The target is ATP synthase subunit delta from Oscillospiraceae: MSSEVSAVYSNALFSLAHEQGDAVLQETRSDLRQCALLFSLNPDLTRLLSLPTLSVSERIGIVQKIFGNEGLAVRLLFLLVDHGRIRFLGEIADDFDAKMLDYQNTENVLVTTAVALSPDQKERLRSALSQKLRRTVRITERIDRSILGGVIVQYGDTRIDNSVKYRLDRLREQLS

The starting nanobody, numbered sequentially along its chain: EVQLVESGGGLVQAGGSLRLSCVASGINLGLSTIAWYRQPPGNERDWVATILLSLTFYADSVKGRFTVSRDNAKNTLYLQMNSLEPEDTATYYCWDLTRDIWGQGTLVTVSS

In silico complex, binder last:
């Protein structure tokens, strides 16, 4: 179980990488795992960076010489040595991996209705979609009175339109 | 038995150069993380430099003037000190960071 400290860093890193896009998110995961692996294989490195006789500038210089200056993972390393928290790197990397797996296993579903769903209706819909998709589902609700009734469900490239408006428009087309 | 022995200290004029040696017995320096520390008179020990595998790292106060090198055949670590200043006056120690073993030190005095 990760510490509260580790969760703070992993949450912040994940949010920042996610804001910059999936490519940055994947790159950050890969870089962070490589950094954590190098530290795990070289325990003297963690010990060196933790010595009280080194200034923050000197610790940052060591990190720069080994890992360079580029990328969000390296910026996290600078923050960790500045805060004296490099020992948490392994837990942070594990937490980040867990967030990546959860992110990759989550489907964002847009649900459009004419009137707001009750909390019970929303949970029943989330559960049904989760079971159908075999993934965790996060519903974003949208109210659009112009559909008159029913529901429109959208996720990925899929759109299921079971609205009253859709059925009426189809009928009007047939009578034309 | 594991021992580290420093040598090469002495009196030198400001601007001069000196090379310190740290000879190890009972361990293989090539597989160790070794640091140079110094203790100025009346002060605490300060970090000078570290060799970790093939990489070297230096305190800001000595960058560009001091160089660490290792001769694995002689199981010896060197500290080449150039452009010495009176503030470099100290007893210099090598320290096996992995095993927490210190040498006995060698005195360096830099005169104005």
């Amino acid at each position: 179980m990760s510490s509260e400290v580790s969760a703070v860093y992993s949450n912040a890193l994940f949010s920042l990488a996610h804001e910059q896009g999936d490519a940055v998110l994947q790159e950050t995961r890969s870089d962070l795992r490589q950094c954590a692996l190098l530290f795990s294989l070289n325990p003297d490195l963690t010990r060196l960076l933790s010595l009280p006789t080194l200034s923050v500038s000197e610790r940052i210089g060591i990190v720069q010489k080994i890992f360079g200056n580029e990328g969000l993972a390296v910026r996290l390393l600078f923050l960790l040595v500045d805060h004296g928290r490099i020992r948490f790197l392994g837990e942070i990397a594990d937490d980040f991996d867990a967030k990546m797996l959860d992110y990759q296993n989550t489907e964002n579903v847009l649900v459009t209705t004419a009137v707001a769903l009750s909390p019970d209706q929303k949970e029943r819909l989330r559960s049904a979609l989760s079971q159908k998709l075999r993934r965790t589902v996060r519903i974003t609700e949208r109210i659009d009175r112009s559909i008159l009734g029913g529901v429109i469900v959208q996720y990925g490239d899929t759109r299921i339109d079971n609205s009253v408006k859709y059925r009426l428009d189809r009928l009007r087309e047939q009578l034309s | 038995e594991v021992q580290l022995v420093e040598s090469g200290g002495g009196l030198v004029q400001a601007g001069g150069s000196l090379r310190l040696s740290c000879v190890a017995s009972g361990i293989n320096l090539g597989l160790s993380t070794i640091a140079w520390y110094r203790q100025p008179p009346g002060n605490e020990r300060d970090w000078v430099a570290t060799i970790l595998l093939s990489l070297t790292f230096y305190a800001d106060s000595v960058k560009g003037r001091f160089t660490v090198s290792r001769d694995n055949a002689k199981n010896t670590l060197y500290l080449q000190m150039n452009s010495l200043e009176p503030e470099d006056t100290a007893t210099y120690y090598c320290w096996d960071l992995t095993r927490d073993i210190w040498g006995q030190g060698t005195l360096v005095t830099v005169s104005s």

Nothing here has been measured; both the structures and the effects on binding are computed predictions.

Would T33K be preferred over the starting design? The binder's T33, in CDR1, rests against target D44 and hydrogen bonds to it. No, the start is predicted to bind far better and remains the parent, the design we build on. The candidate has no reliable bound pose. Lysine looks like a natural partner for aspartate, but it may be too long for this spot.

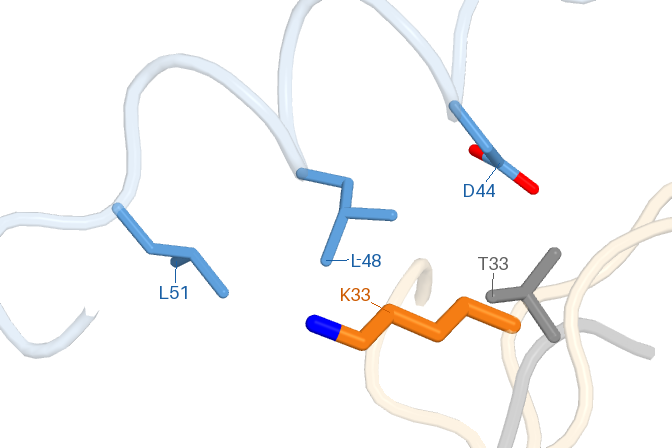
T33K near target D44, L48 and L51, with the old side chain gray, the new one orange and target residues blue. The close-ups each come from a single predicted structure, whose polar contacts are dashed; the description keeps to bonds found in a majority of the models.

Is W95D an improvement? In the parent, this CDR3 tryptophan lies against target L51. No, it is a large predicted regression, with no convincing placement on the target. A small, charged aspartate is probably poor cover for an oily leucine.

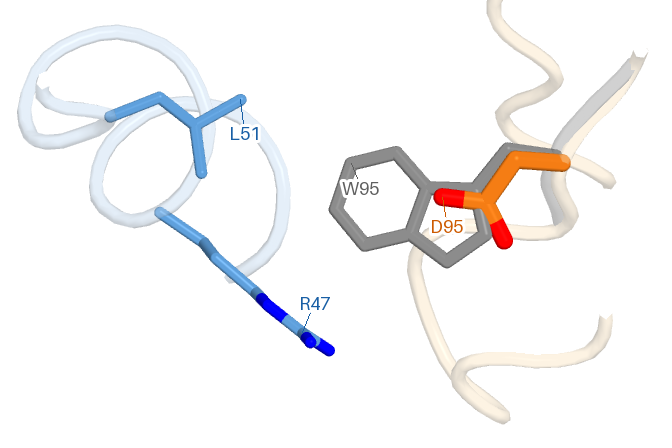
W95D laid onto the parent's pose, with target R47 and L51.

Can I order L53V+L97D without worrying? The binder's L53, in CDR2, grazes target N42, while L97 in CDR3 sits against target D44, R47 and L48 and makes a backbone hydrogen bond to R47. No, predicted binding drops sharply and the pose becomes uncertain. I suspect L97D, which replaces a nonpolar side chain with a negative charge beside target D44, but the pair cannot separate the two changes.

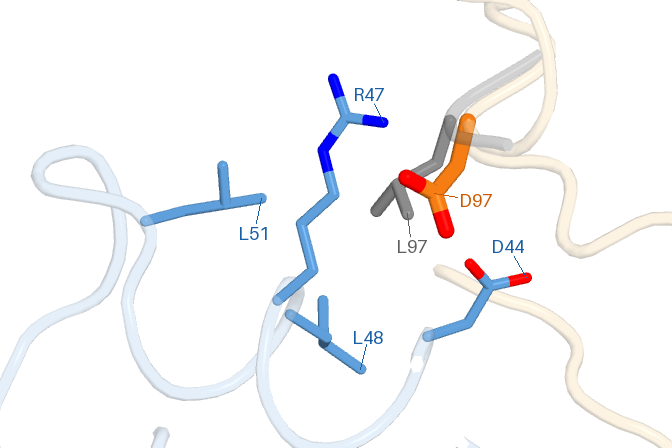
L97D laid onto the parent's pose, with target D44, R47, L48 and L51.

Should I worry about T98N? The parent's T98, in CDR3, also hydrogen bonds to target D44. Yes, binding is predicted to worsen greatly, and no trustworthy complex emerges. Asparagine can donate hydrogen bonds too, so the reach and shape of threonine may matter more than polarity alone.

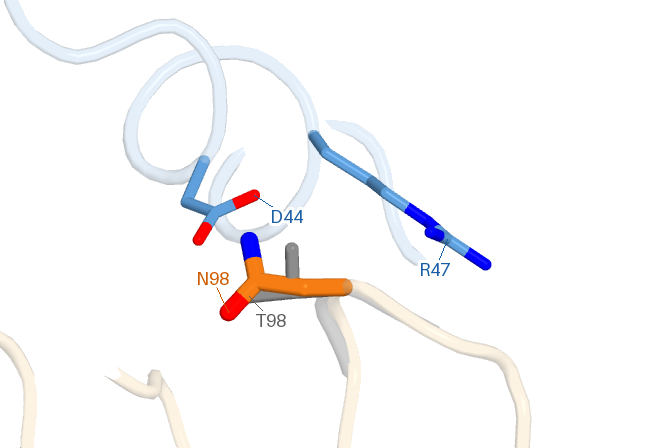
T98N laid onto the parent's pose, with target D44 and R47.

Would T33V be preferred over the parent? It swaps a hydroxyl for a methyl on the CDR1 threonine that bonds to target D44. No, the parent is expected to bind far better, and the candidate cannot be placed with confidence. Valine nearly matches threonine in shape, which points to the hydroxyl's hydrogen bond as the important feature.

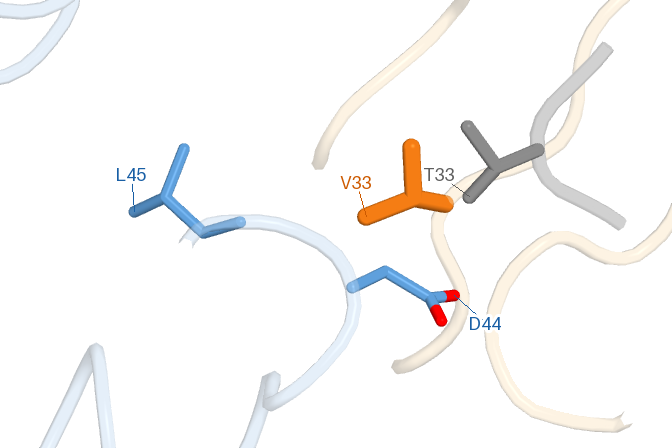
T33V beside target D44 and L45.

Does F57L+W95Y improve on the parent? The binder's F57, in CDR2, nestles against target I62, K65 and I66, and its W95 covers target L51. No, the prediction is a severe regression with no dependable pose. Both changes shrink a large side chain and may leave nonpolar surface uncovered, though neither can be blamed alone.

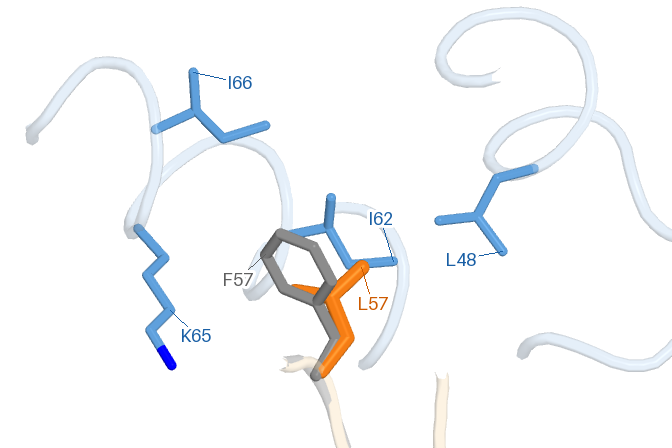
F57L laid onto the parent's pose, with target L48, I62, K65 and I66.

Is L55F safe to order? The binder's L55, in CDR2, only brushes target I66. Yes, binding is predicted to improve, and this candidate becomes the parent. The new F55 presses against target K65 and I66, and the binder's F57 gains a contact with target L48. The broader ring probably covers the isoleucine and the lysine's hydrocarbon stem better than leucine can.

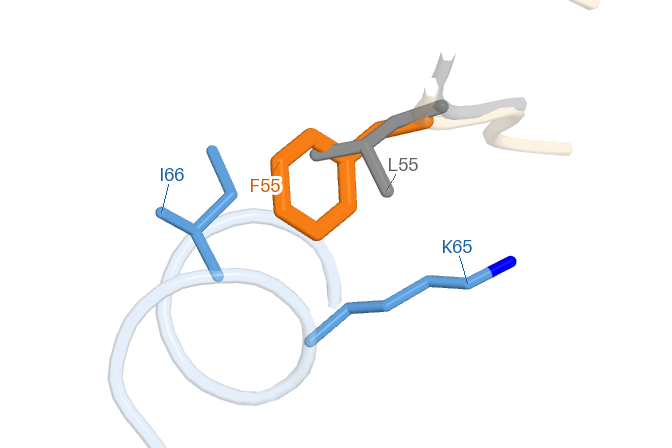
L55F beside target K65 and I66.

Should F55V+D100V make me nervous? The parent's F55 lies on target K65 and I66, while D100 in CDR3 just reaches target R47. Yes, predicted binding is much worse. V55 keeps target K65 but loses I66, V100 makes no lasting contact, and the binder's F57 loses target L48. Valine seems too short to replace the ring, although D100V may contribute.

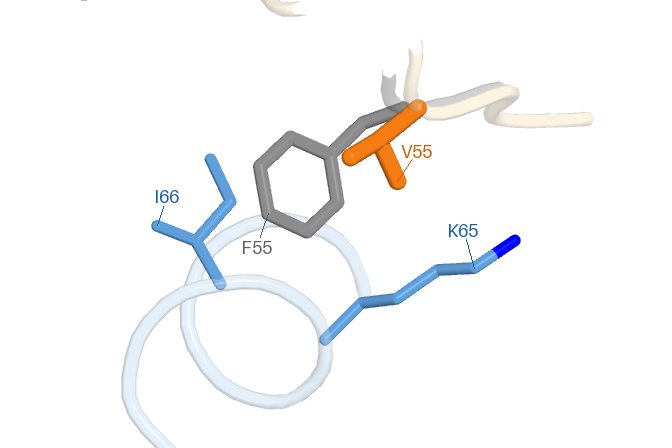
F55V beside target K65 and I66.

Would I34M+L53G be favored over the parent? The binder's I34, in CDR1, has no consistent contact with the target, and its L53 skims target N42. Yes, it is predicted to bind better, so both changes join L55F in the parent. Neither new residue holds a target contact, but the binder's T98 gains a backbone hydrogen bond to target R47. Glycine's flexibility or methionine's internal packing might let the loops settle differently; the contacts do not say which change helps.

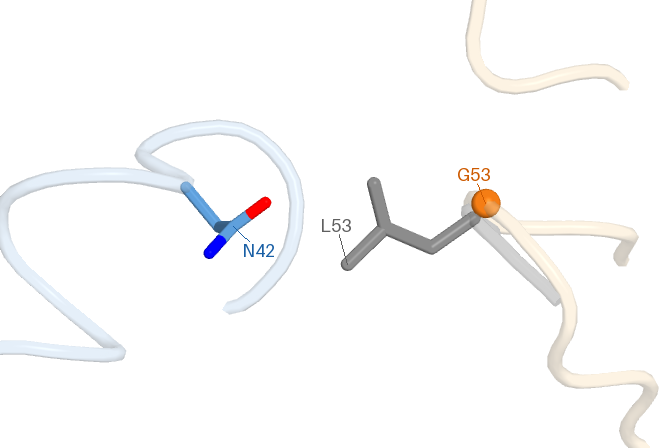
L53G near target N42.

Is F55L+D100E a step forward? The parent's F55 covers target K65 and I66, and its D100 now has no regular partner on the target. No, it is a predicted step back. E100 forms a salt bridge with target R47, but L55 only grazes target I66, and the binder's T98 stops resting on target D44. Since L55F helps on its own, losing the ring probably costs more than any gain from the salt bridge.

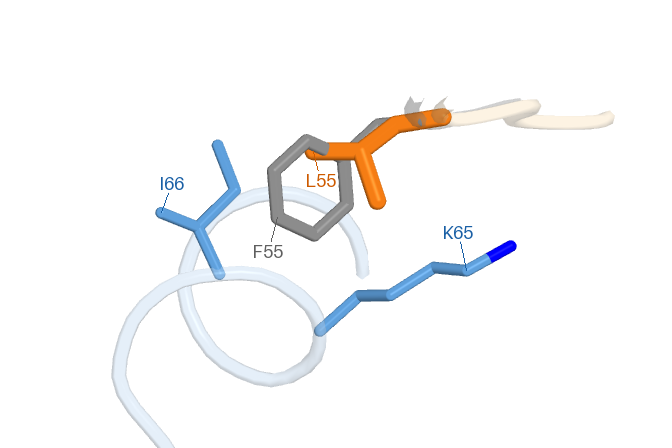
F55L beside target K65 and I66.

Can I order T56D with an easy mind? This CDR2 threonine makes a backbone hydrogen bond to target K65. Yes, binding is expected to hold about steady, though with no clear gain the parent stays. D56 keeps that bond and adds a salt bridge to the same lysine, while the binder's L97 picks up a backbone hydrogen bond to target R47, present at the start but missing in the parent. The cost of pulling water off the charges may cancel the benefit.

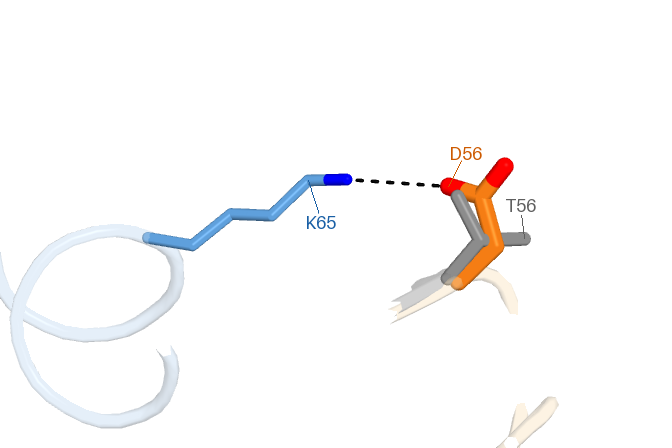
T56D beside target K65.

Is R99N cause for concern? The binder's R99 sits in CDR3 without any persistent target contact. No, it seems to leave predicted binding alone, and the parent is kept. N99 also makes no stable contact, which likely explains why losing the charge matters little.

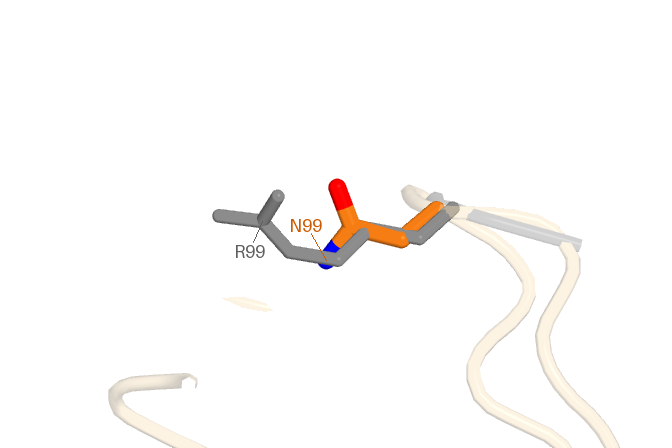
R99N, with no target residue close enough to draw.

Would Y58N be preferred to the parent? The binder's Y58, in CDR2, makes only glancing contact with target E58. No, neither is predicted to bind clearly better, so tyrosine stays. N58 loses that light touch, suggesting it contributes little.

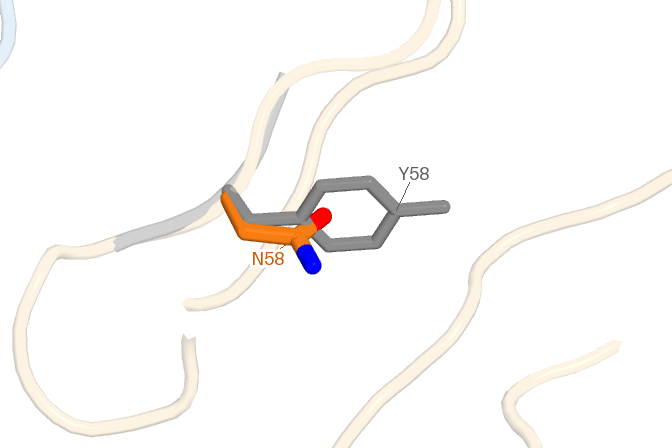
Y58N, with no target residue near enough to show.

Does L97V represent an improvement? The parent's CDR3 leucine fits against target D44, R47 and L48. No, it is a large computed regression, leaving the bound arrangement unresolved. Valine is still nonpolar, but it is shorter and branches nearer the backbone, so this site appears to need leucine's reach or shape.

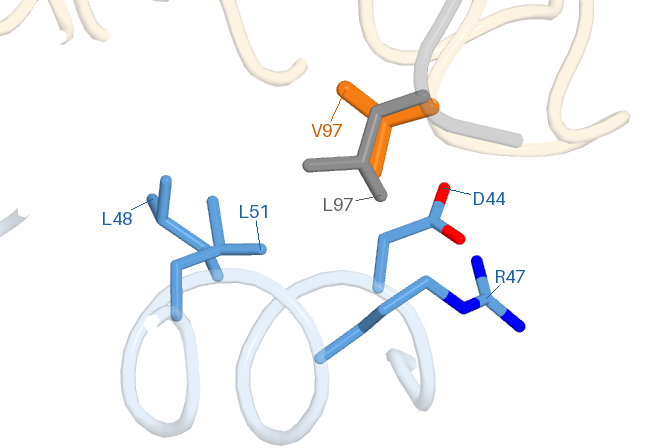
L97V among target D44, R47, L48 and L51.

Could I safely order S32N+L52F? The binder's S32, in CDR1, has no sustained target contact, while L52 in CDR2 leans on target D44 and L45. No, predicted binding falls steeply, with no credible pose to inspect. Phenylalanine may crowd the target helix here, but an effect of S32N on its loop cannot be excluded.

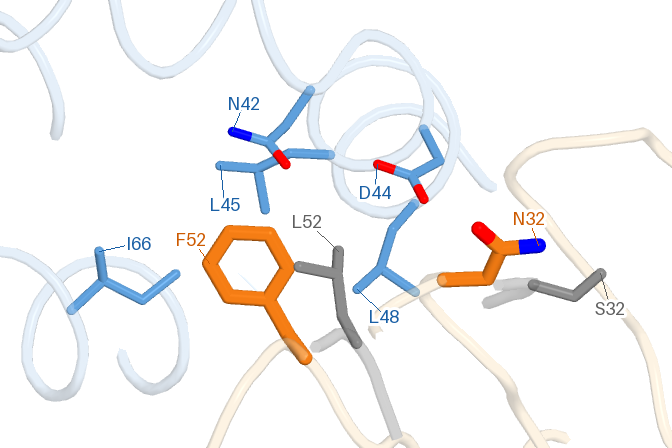
S32N+L52F with target N42, D44, L45, L48 and I66.

The best design carries I34M+L53G+L55F and is predicted to bind far better than the start, with a confidently modelled interface: EVQLVESGGGLVQAGGSLRLSCVASGINLGLSTMAWYRQPPGNERDWVATILGSFTFYADSVKGRFTVSRDNAKNTLYLQMNSLEPEDTATYYCWDLTRDIWGQGTLVTVSS

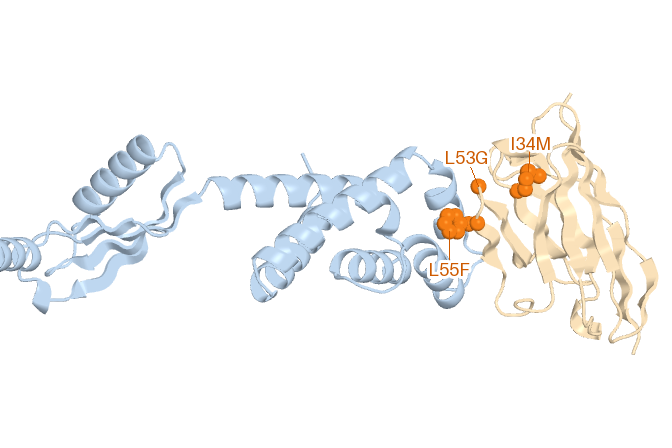
The final complex, with the target pale blue, the binder pale orange and side chains that differ from the start as orange spheres.

For this target, the predictions favor small hydrogen bond donors beside target D44 and well-fitted nonpolar side chains nearby. Keep threonine at binder positions 33 and 98, leucine at 97 against target D44, R47 and L48, and tryptophan at 95 over target L51. Phenylalanine is the best residue tried at binder position 55, where it joins F57 in covering target K65 and I66. The binder's F57 and L52 look worth keeping, as do M34 and G53, though that evidence comes from paired changes. Its Y37, W47, T50 and D60 also contact the target but remain untested.

The predictions argue against shrinking the binder's nonpolar contacts or putting lysine at 33 or aspartate at 95. Binder positions 56, 58 and 99 tolerate the changes tried, and neither candidate with an added salt bridge comes out ahead, so avoid trading a close fit for a charge pair.